# Designing a nanobody against HisIE

The site on the histidine biosynthesis bifunctional protein HisIE, from the PVC group, poses a mixed chemical problem. A strand offering backbone hydrogen bonds lies beside a helix and a proline-containing loop, and nonpolar side chains sit among acidic ones. A binder has to cover the former without stranding the charges of the latter. All structures and binding effects here are computed rather than measured.

Target sequence: MRPKNSPTSCPKLHFDEKGLIPAVIVDIESGKVLTLCYMNKEAVKKTLETGKVYVFRRSQGRVMQKGEISGHTQTLREIYVDCEENSLLIKVEQKLAACHLGYFTCYFRKFNPQTKQLEIVEEKIFSPEEVYK

Starting nanobody (VHH): QVKLQESGGGLVQPGGSLRLSCASSVPISNFYRTGWYRQAPGKQRELVAGILNDGSTRYADSVKGRFTISRDDAKNTVFLQMNSLTTEDTAVYYCNALVFSGRVFRMYWGQGTQVTVSS

Predicted complex (target, then binder):
Amino acid sequence: MRPKNSPTSCPKLHFDEKGLIPAVIVDIESGKVLTLCYMNKEAVKKTLETGKVYVFRRSQGRVMQKGEISGHTQTLREIYVDCEENSLLIKVEQKLAACHLGYFTCYFRKFNPQTKQLEIVEEKIFSPEEVYK
Amino acid sequence: QVKLQESGGGLVQPGGSLRLSCASSVPISNFYRTGWYRQAPGKQRELVAGILNDGSTRYADSVKGRFTISRDDAKNTVFLQMNSLTTEDTAVYYCNALVFSGRVFRMYWGQGTQVTVSS
Repeated sequence: MRPKNSPTSCPKLHFDEKGLIPAVIVDIESGKVLTLCYMNKEAVKKTLETGKVYVFRRSQGRVMQKGEISGHTQTLREIYVDCEENSLLIKVEQKLAACHLGYFTCYFRKFNPQTKQLEIVEEKIFSPEEVYK
Repeated sequence: QVKLQESGGGLVQPGGSLRLSCASSVPISNFYRTGWYRQAPGKQRELVAGILNDGSTRYADSVKGRFTISRDDAKNTVFLQMNSLTTEDTAVYYCNALVFSGRVFRMYWGQGTQVTVSS
């Protein structure tokens, strides 16, 4: 049974054995999927509290705001919870670009089954060396 | 659909006080979080203060100790008491609500109210 209007708490979420839940990030204006990230309970709480997306980065062992270094932050617009509460779909307003390689989305390469190669199918929006000096 | 209407903005001298109100078209008891953002000319909209449904609050460092957020569920209204105002507080102030319904969190915005701190 799913709670309908439950304003007093975070929705019930299933975190995996490492305390993480996957989240697909989508730009609300374009509808483009930007990236897949992982969140722990603290990251979810900070995201809801601030209206900016926070994630857990296992390589650094801490919660970080998306775009913290580049300034390309993600403003929360909508969060969808999947039917088994095992994942999130987060619609955001993306400032500039989500990908550190200069593309709007991290999914800028398409597999071509005929050539068996990855093809770049997005335009680069900025030069990483100009942003990440 | 949630409609938010801000009021209480205006012109005030440095050191003065204002109280902003945000009236909701629906009960705010169902809101997960309500808050105030502000946007000065040429700057990005920034969080000023937020209050969760459990009563916990957060404030931008620049306003801690001077601003107080509160809510009155019976009046469907959220308040921002702004004391010791400075010219750096001049901005359009927006009420914001994060609402959970139908397995979705949705963020709603008011139209904004101007606050001008000037002698």

Numbering runs sequentially along each chain, not by an antibody scheme. At the start, the binder's CDR3 pairs with the target strand through backbone hydrogen bonds to Arg77, Ile79 and Val81. CDR1 and CDR2 reach the target helix around Leu48 and Glu49 and the loop from Pro7 to Pro11. Every mutation is in the binder, and each round is made from, and compared with, the running best.

## Round 1: Phe31 to Gln, Arg33 to Lys, Leu52 to Lys

Arg33, in CDR1, hydrogen-bonds to the backbone of target Leu48 and rests against Glu49. Phe31 (CDR1) and Leu52 (CDR2) have no steady target contact. The calculation disfavors the trio, and the starting design stays. No reliable pose emerges, so the loss cannot be traced to any one mutation.

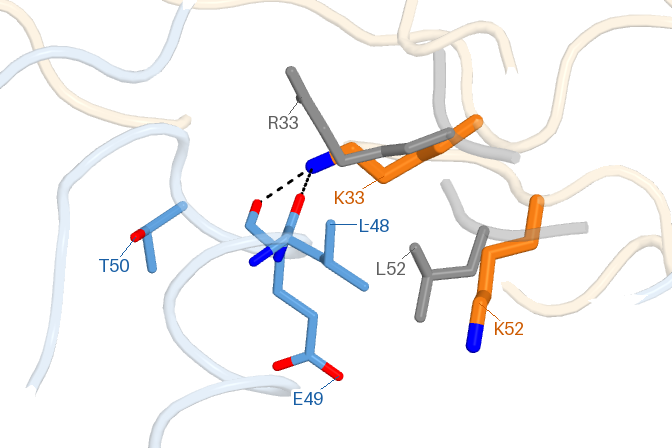
Arg33 to Lys and Leu52 to Lys near target Leu48, Glu49 and Thr50, with old side chains gray, new ones orange and target residues blue. Throughout, dashed lines are the polar contacts of just the one model drawn; only those that persist from model to model count as bonds in the text.

## Round 2: Leu52 to Tyr

Leu52, with no lasting hold on the target, now changes alone. Predicted binding is improved, and Tyr52 joins the running best. It only grazes target Glu49, while framework Tyr37 gains packing on that residue and binder Phe105 loses touch with target Leu48. The larger ring may help enclose the glutamate.

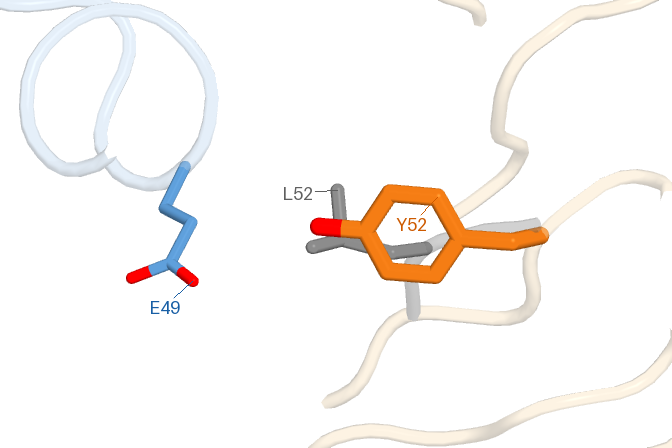
Leu52 to Tyr beside target Glu49.

## Round 3: Ser29 to Gly, Tyr32 to Asp, Phe105 to Met

In CDR1, Ser29 makes no steady contact and Tyr32 lies against target Cys10. Phe105, in CDR3, packs on target Ile79 and pairs with its backbone. Predicted binding is reduced, and the set is dropped.

The pose shifts: Asp32 meets target Pro7, Met105 keeps Ile79 and adds Leu76, and binder Arg33 loses its hydrogen bond. Framework Arg45 also approaches the like-charged target Lys52. Removing both rings may loosen the fit.

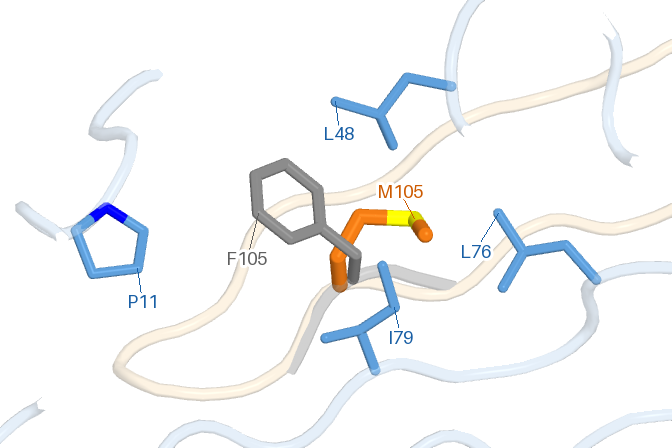
Phe105 to Met among target Pro11, Leu48, Leu76 and Ile79.

## Round 4: Arg58 to Phe, Phe100 to Tyr

Arg58, in CDR2, forms a salt bridge with target Glu49 but sits near the positive Lys45. Phe100, in CDR3, rests on target Pro11. The pair is favored by the calculation and carried forward.

Phe58 just brushes Glu49, Tyr100 covers both Cys10 and Pro11, and binder Tyr32 gains a hydrogen bond to the Cys10 backbone. Relief of charge repulsion and better loop coverage could each offset the lost salt bridge.

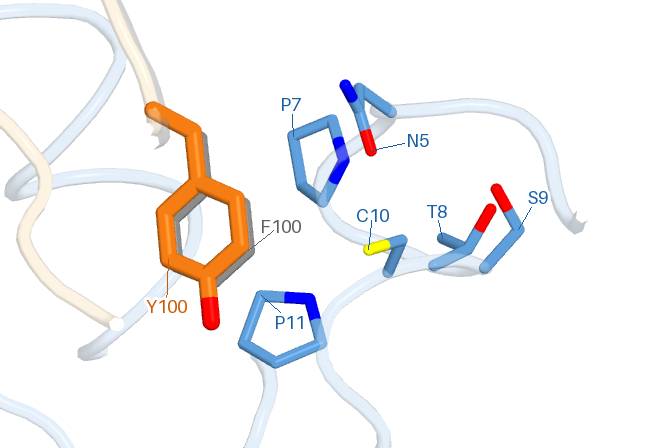
Phe100 to Tyr beside target Asn5 and the stretch from Pro7 to Pro11.

## Round 5: Asp54 to Asn, Tyr100 to Phe

Asp54, in CDR2, has no regular partner, while Tyr100 packs on target Cys10 and Pro11. Predicted binding is essentially unchanged, so the running best stands. Asn54 skims target Ser6 and Pro7, and Phe100 retains only Pro11. This hints that Phe58 matters more than Tyr100, although Asn54 could mask a loss.

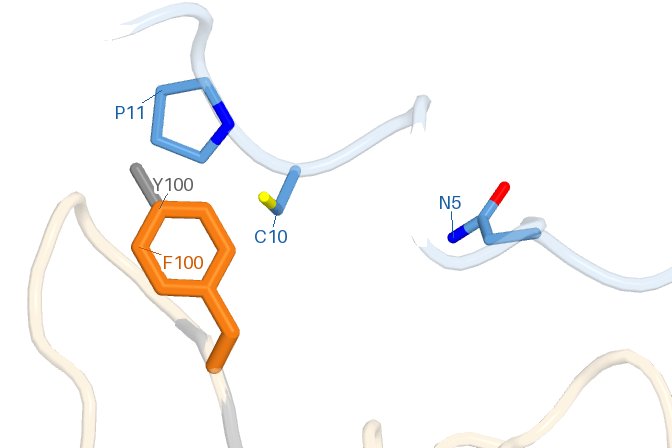
Tyr100 to Phe near target Asn5, Cys10 and Pro11.

## Round 6: Phe58 to Met, Arg103 to Asn

Phe58 lightly touches target Glu49. Arg103, in CDR3, pairs with the backbone of target Val81 and forms a salt bridge with Glu85. These mutations are disfavored by the calculation and discarded.

Met58 packs on Glu49 and Asn103 keeps the backbone pairing, but the salt bridge disappears, as does the bond from binder Tyr32 to Cys10. The missing charge is a plausible cause, though it is not isolated.

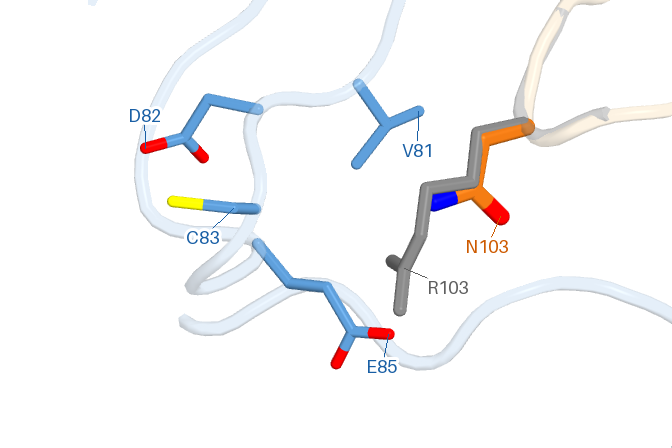
Arg103 to Asn near target Val81, Asp82, Cys83 and Glu85.

## Round 7: Tyr32 to Leu

Tyr32 lies along target Asn5, Ser6 and Pro7 and hydrogen-bonds to the backbones of Ser6 and Cys10. Predicted binding holds about level, and Tyr32 stays. Leu32 simply packs on Cys10, while binder Phe105 adds contact with target Val81. The tyrosine's hydrogen bonds appear dispensable, perhaps because this end of the target is flexible.

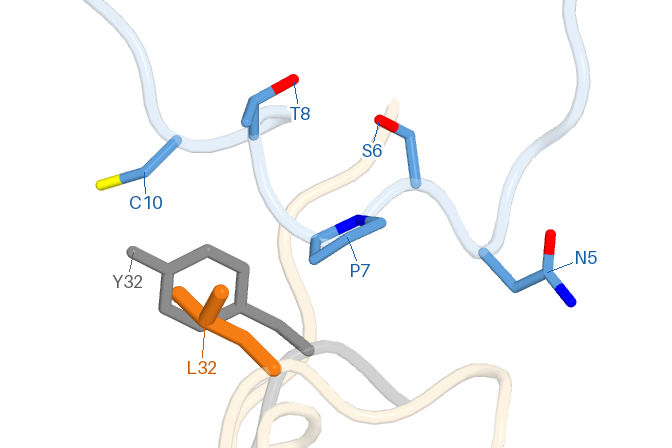
Tyr32 to Leu beside target Asn5, Ser6, Pro7, Thr8 and Cys10.

## Round 8: Tyr52 to Phe, Phe105 to Thr, Arg106 to Gly

Tyr52 here rests on target Pro7. Phe105 packs on target Pro11 and Ile79, and its neighbor Arg106 forms a salt bridge with Glu78. The calculation strongly disfavors the combination, which is set aside.

The variant has no dependable pose. Losing a nonpolar anchor and a charge pair together could unseat CDR3, especially as glycine tends to destabilize strands.

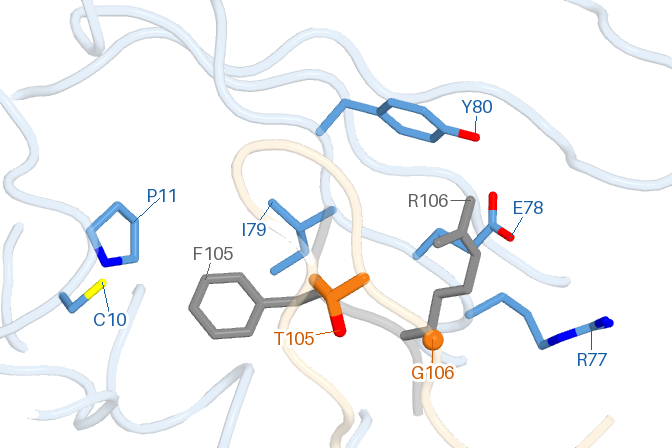
Phe105 to Thr and Arg106 to Gly, laid onto the earlier pose near target Cys10, Pro11 and Arg77 to Tyr80.

## Round 9: Phe105 to Lys

This mutation alone replaces the ring that sits on target Pro11 and Ile79, at a position that also pairs with the Ile79 backbone. Predicted binding is sharply reduced, and Phe105 remains. The complex cannot be placed with confidence. A charged amine is probably costly to bury among these nonpolar residues.

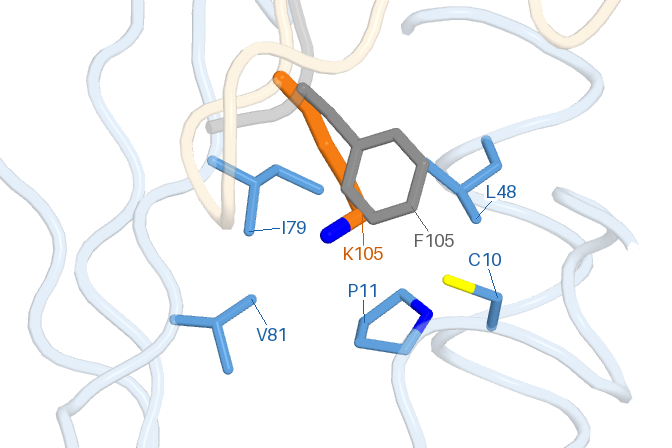
Phe105 to Lys, laid onto the earlier pose among target Cys10, Pro11, Leu48, Ile79 and Val81.

## Round 10: Ser29 to Ala

Ser29 has no persistent contact with the target. The calculation is indifferent to the swap, and the running best is kept. Ala29 likewise finds no partner. Binder Tyr32 loses its bond to target Cys10, again suggesting that this bond contributes little.

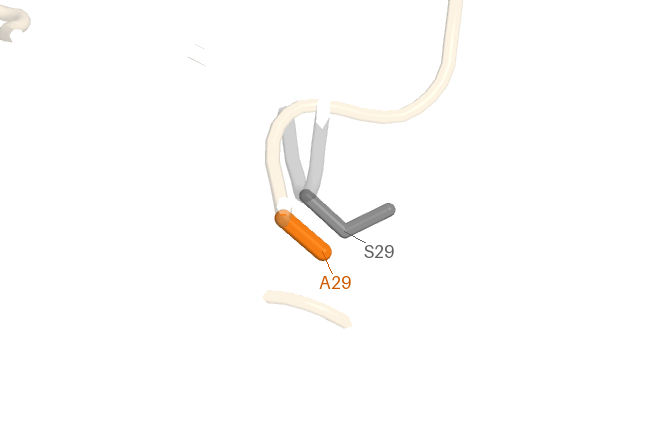
Ser29 to Ala, with no target residue close enough to draw.

## Round 11: Leu98 to Val, Ser101 to Arg, Arg103 to Lys

Within CDR3, Leu98 packs on target Leu48, Ser101 has no steady contact, and Arg103 engages the Val81 backbone and Glu85. Predicted binding is improved, making this the running best.

The pose shifts. Lys103 keeps both interactions, packs on Val81 and hydrogen-bonds to the Cys83 backbone. Val98 scarcely reaches Leu48, and Arg101 stays unengaged. Binder Tyr52 gains a hydrogen bond to target Glu49 and Met107 packs on Arg77, while Tyr32 loses its Cys10 bond. The gain may reflect better seating overall, with no single mutation shown to be responsible.

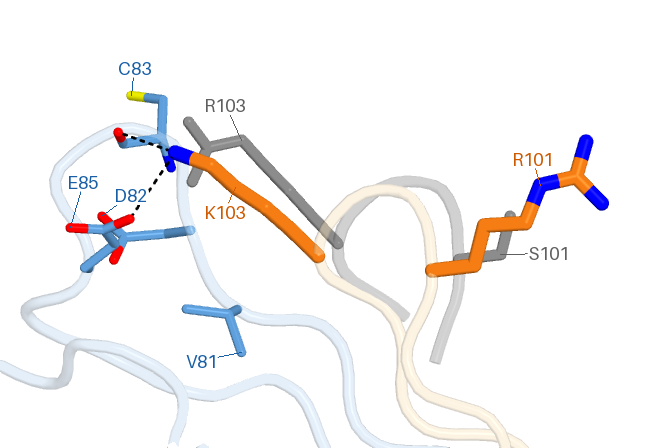
Arg103 to Lys and Ser101 to Arg, shown with target Val81, Asp82, Cys83 and Glu85.

## Round 12: Asn30 to Gly, Val104 to Ile, Met107 to Leu

Asn30, in CDR1, lacks a steady partner. In CDR3, Val104 rests on target Tyr80, and Met107 packs on Leu76 and Arg77 while pairing with the Arg77 backbone. The set is disfavored by the calculation and not kept.

Ile104 still meets Tyr80, and Leu107 gives up only the packing on Arg77. Binder Arg33 and Tyr100 even gain contacts, so the interface offers no clear explanation.

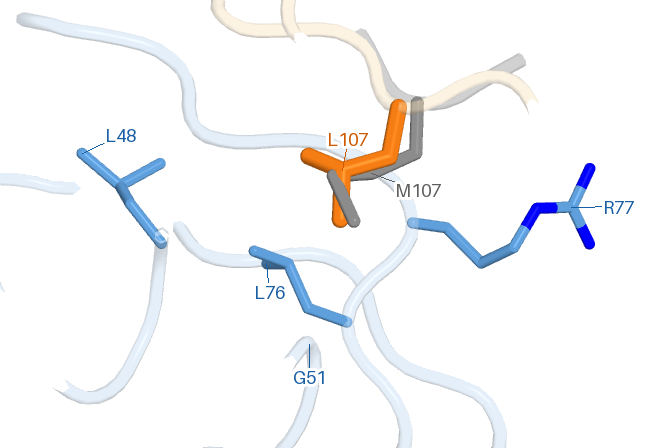
Met107 to Leu near target Leu48, Gly51, Leu76 and Arg77.

## Round 13: Asp54 to Val, Phe58 to Lys, Lys103 to Val

Asp54 is unengaged, Phe58 lies on target Glu49, and Lys103 contacts Val81, Cys83 and Glu85. Predicted binding is greatly reduced, leaving the running best in place.

No trustworthy pose results. Valine cannot form the Glu85 salt bridge, and Lys58 may revive the repulsion with target Lys45, but neither effect is tested alone.

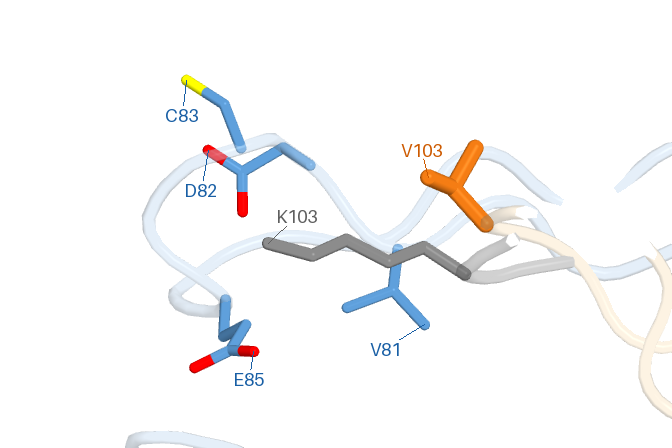
Lys103 to Val, laid onto the earlier pose near target Val81, Asp82, Cys83 and Glu85.

## Round 14: Lys103 to Gly, Met107 to Ser

These residues hold opposite ends of the paired strand, Lys103 at target Val81, Cys83 and Glu85, and Met107 at Leu76 and Arg77. The pair is heavily disfavored by the calculation and dropped. The model finds no convincing placement, suggesting that backbone pairing needs side-chain support at one or both ends.

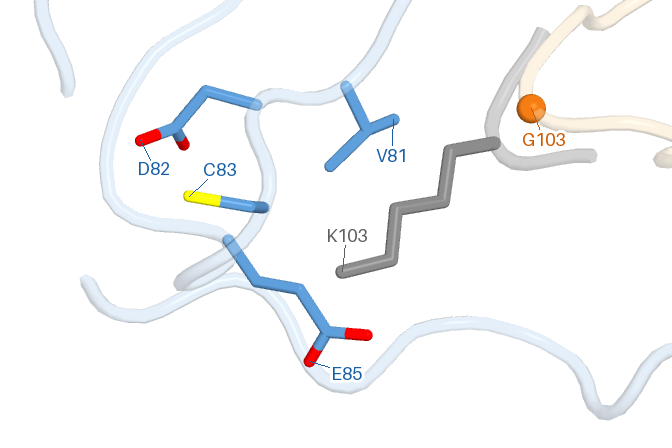
Lys103 to Gly near target Val81, Asp82, Cys83 and Glu85.

## Round 15: Phe105 to Trp

Phe105 now packs among target Pro11, Leu48 and Ile79, still paired with the Ile79 backbone. With tryptophan, predicted binding is much reduced, so Phe105 is retained.

Trp105 keeps those contacts and adds Cys10 and Val81, but the pose shifts. Binder Tyr52 and Phe58 lose their interactions with target Glu49, and Met107 loses its packing on Arg77. The bulkier ring apparently gains local contact by levering other parts of the binder away.

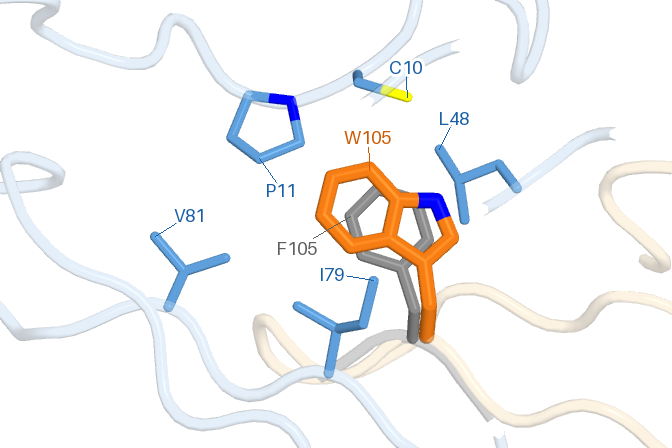
Phe105 to Trp among target Cys10, Pro11, Leu48, Ile79 and Val81.

## Round 16: Arg33 to Leu

Arg33 hydrogen-bonds to the backbone of target Leu48. The calculation favors leucine, which enters the running best. Leu33 packs on Leu48, and binder Tyr32 gains contact with target Pro11. Nonpolar packing here seems worth more than a hydrogen bond that requires stripping water from a charged group.

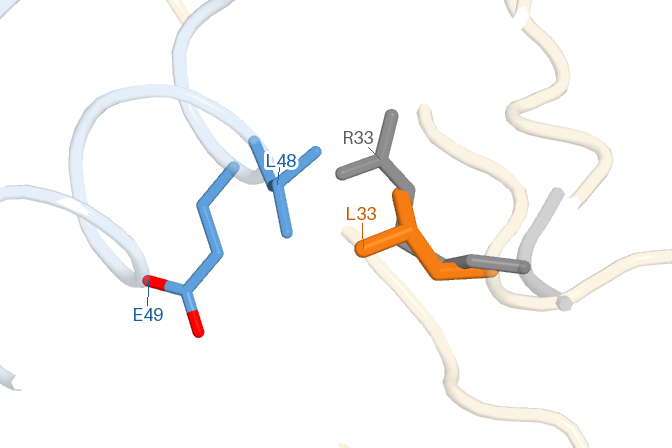
Arg33 to Leu beside target Leu48 and Glu49.

## Round 17: Met107 to Leu

Met107 packs on target Leu76 and Arg77 and pairs with the Arg77 backbone. Predicted binding is about the same, and methionine stays. Leu107 keeps the pairing and the Leu76 contact, which seem to suffice. This points toward Gly30 or Ile104 as the trouble in round 12, though the background differs.

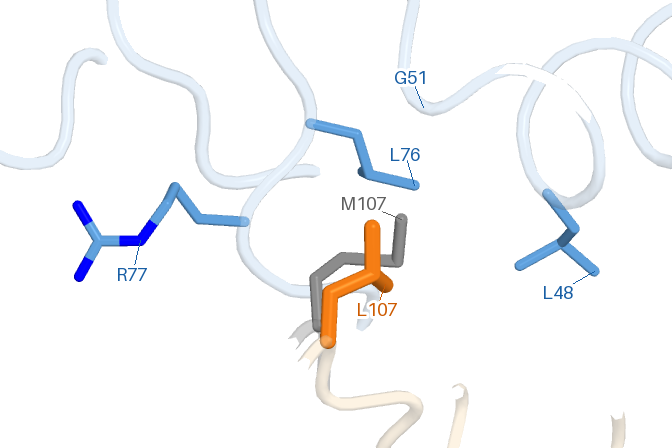
Met107 to Leu beside target Leu48, Gly51, Leu76 and Arg77.

## The resulting design

The overall best comes from round 16. It carries Leu33, Tyr52, Phe58, Val98, Tyr100, Arg101 and Lys103, has a confidently modelled interface, and is predicted to bind far better than the start.

Final sequence: QVKLQESGGGLVQPGGSLRLSCASSVPISNFYLTGWYRQAPGKQRELVAGIYNDGSTFYADSVKGRFTISRDDAKNTVFLQMNSLTTEDTAVYYCNAVVYRGKVFRMYWGQGTQVTVSS

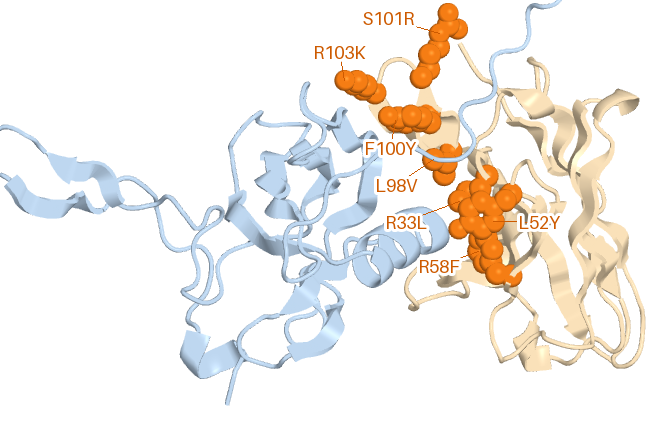
The final complex, with the target pale blue, the binder pale orange and side chains that differ from the start as orange spheres.

## What this target wants from a binder

The predictions favor a CDR3 whose residues 103 to 107 pair with the target strand. At its center, position 105 does best with phenylalanine against target Pro11, Leu48 and Ile79. The favored designs put a positive side chain at 103 for target Glu85, Val104 on Tyr80, Arg106 at Glu78, and methionine or leucine at 107 over Leu76.

At the target helix, the calculation prefers binder Leu33 on Leu48, and uncharged rings at 37, 52 and 58 around Glu49. At the target loop it tolerates tyrosine or leucine at 32, and apparently tyrosine or phenylalanine at 100.

The clearest things to avoid are lysine and tryptophan at 105. The predictions also caution against positive charge at 58, removal of the charge at 103 or 106, and very small side chains along the paired strand, although these appear only in combined mutations.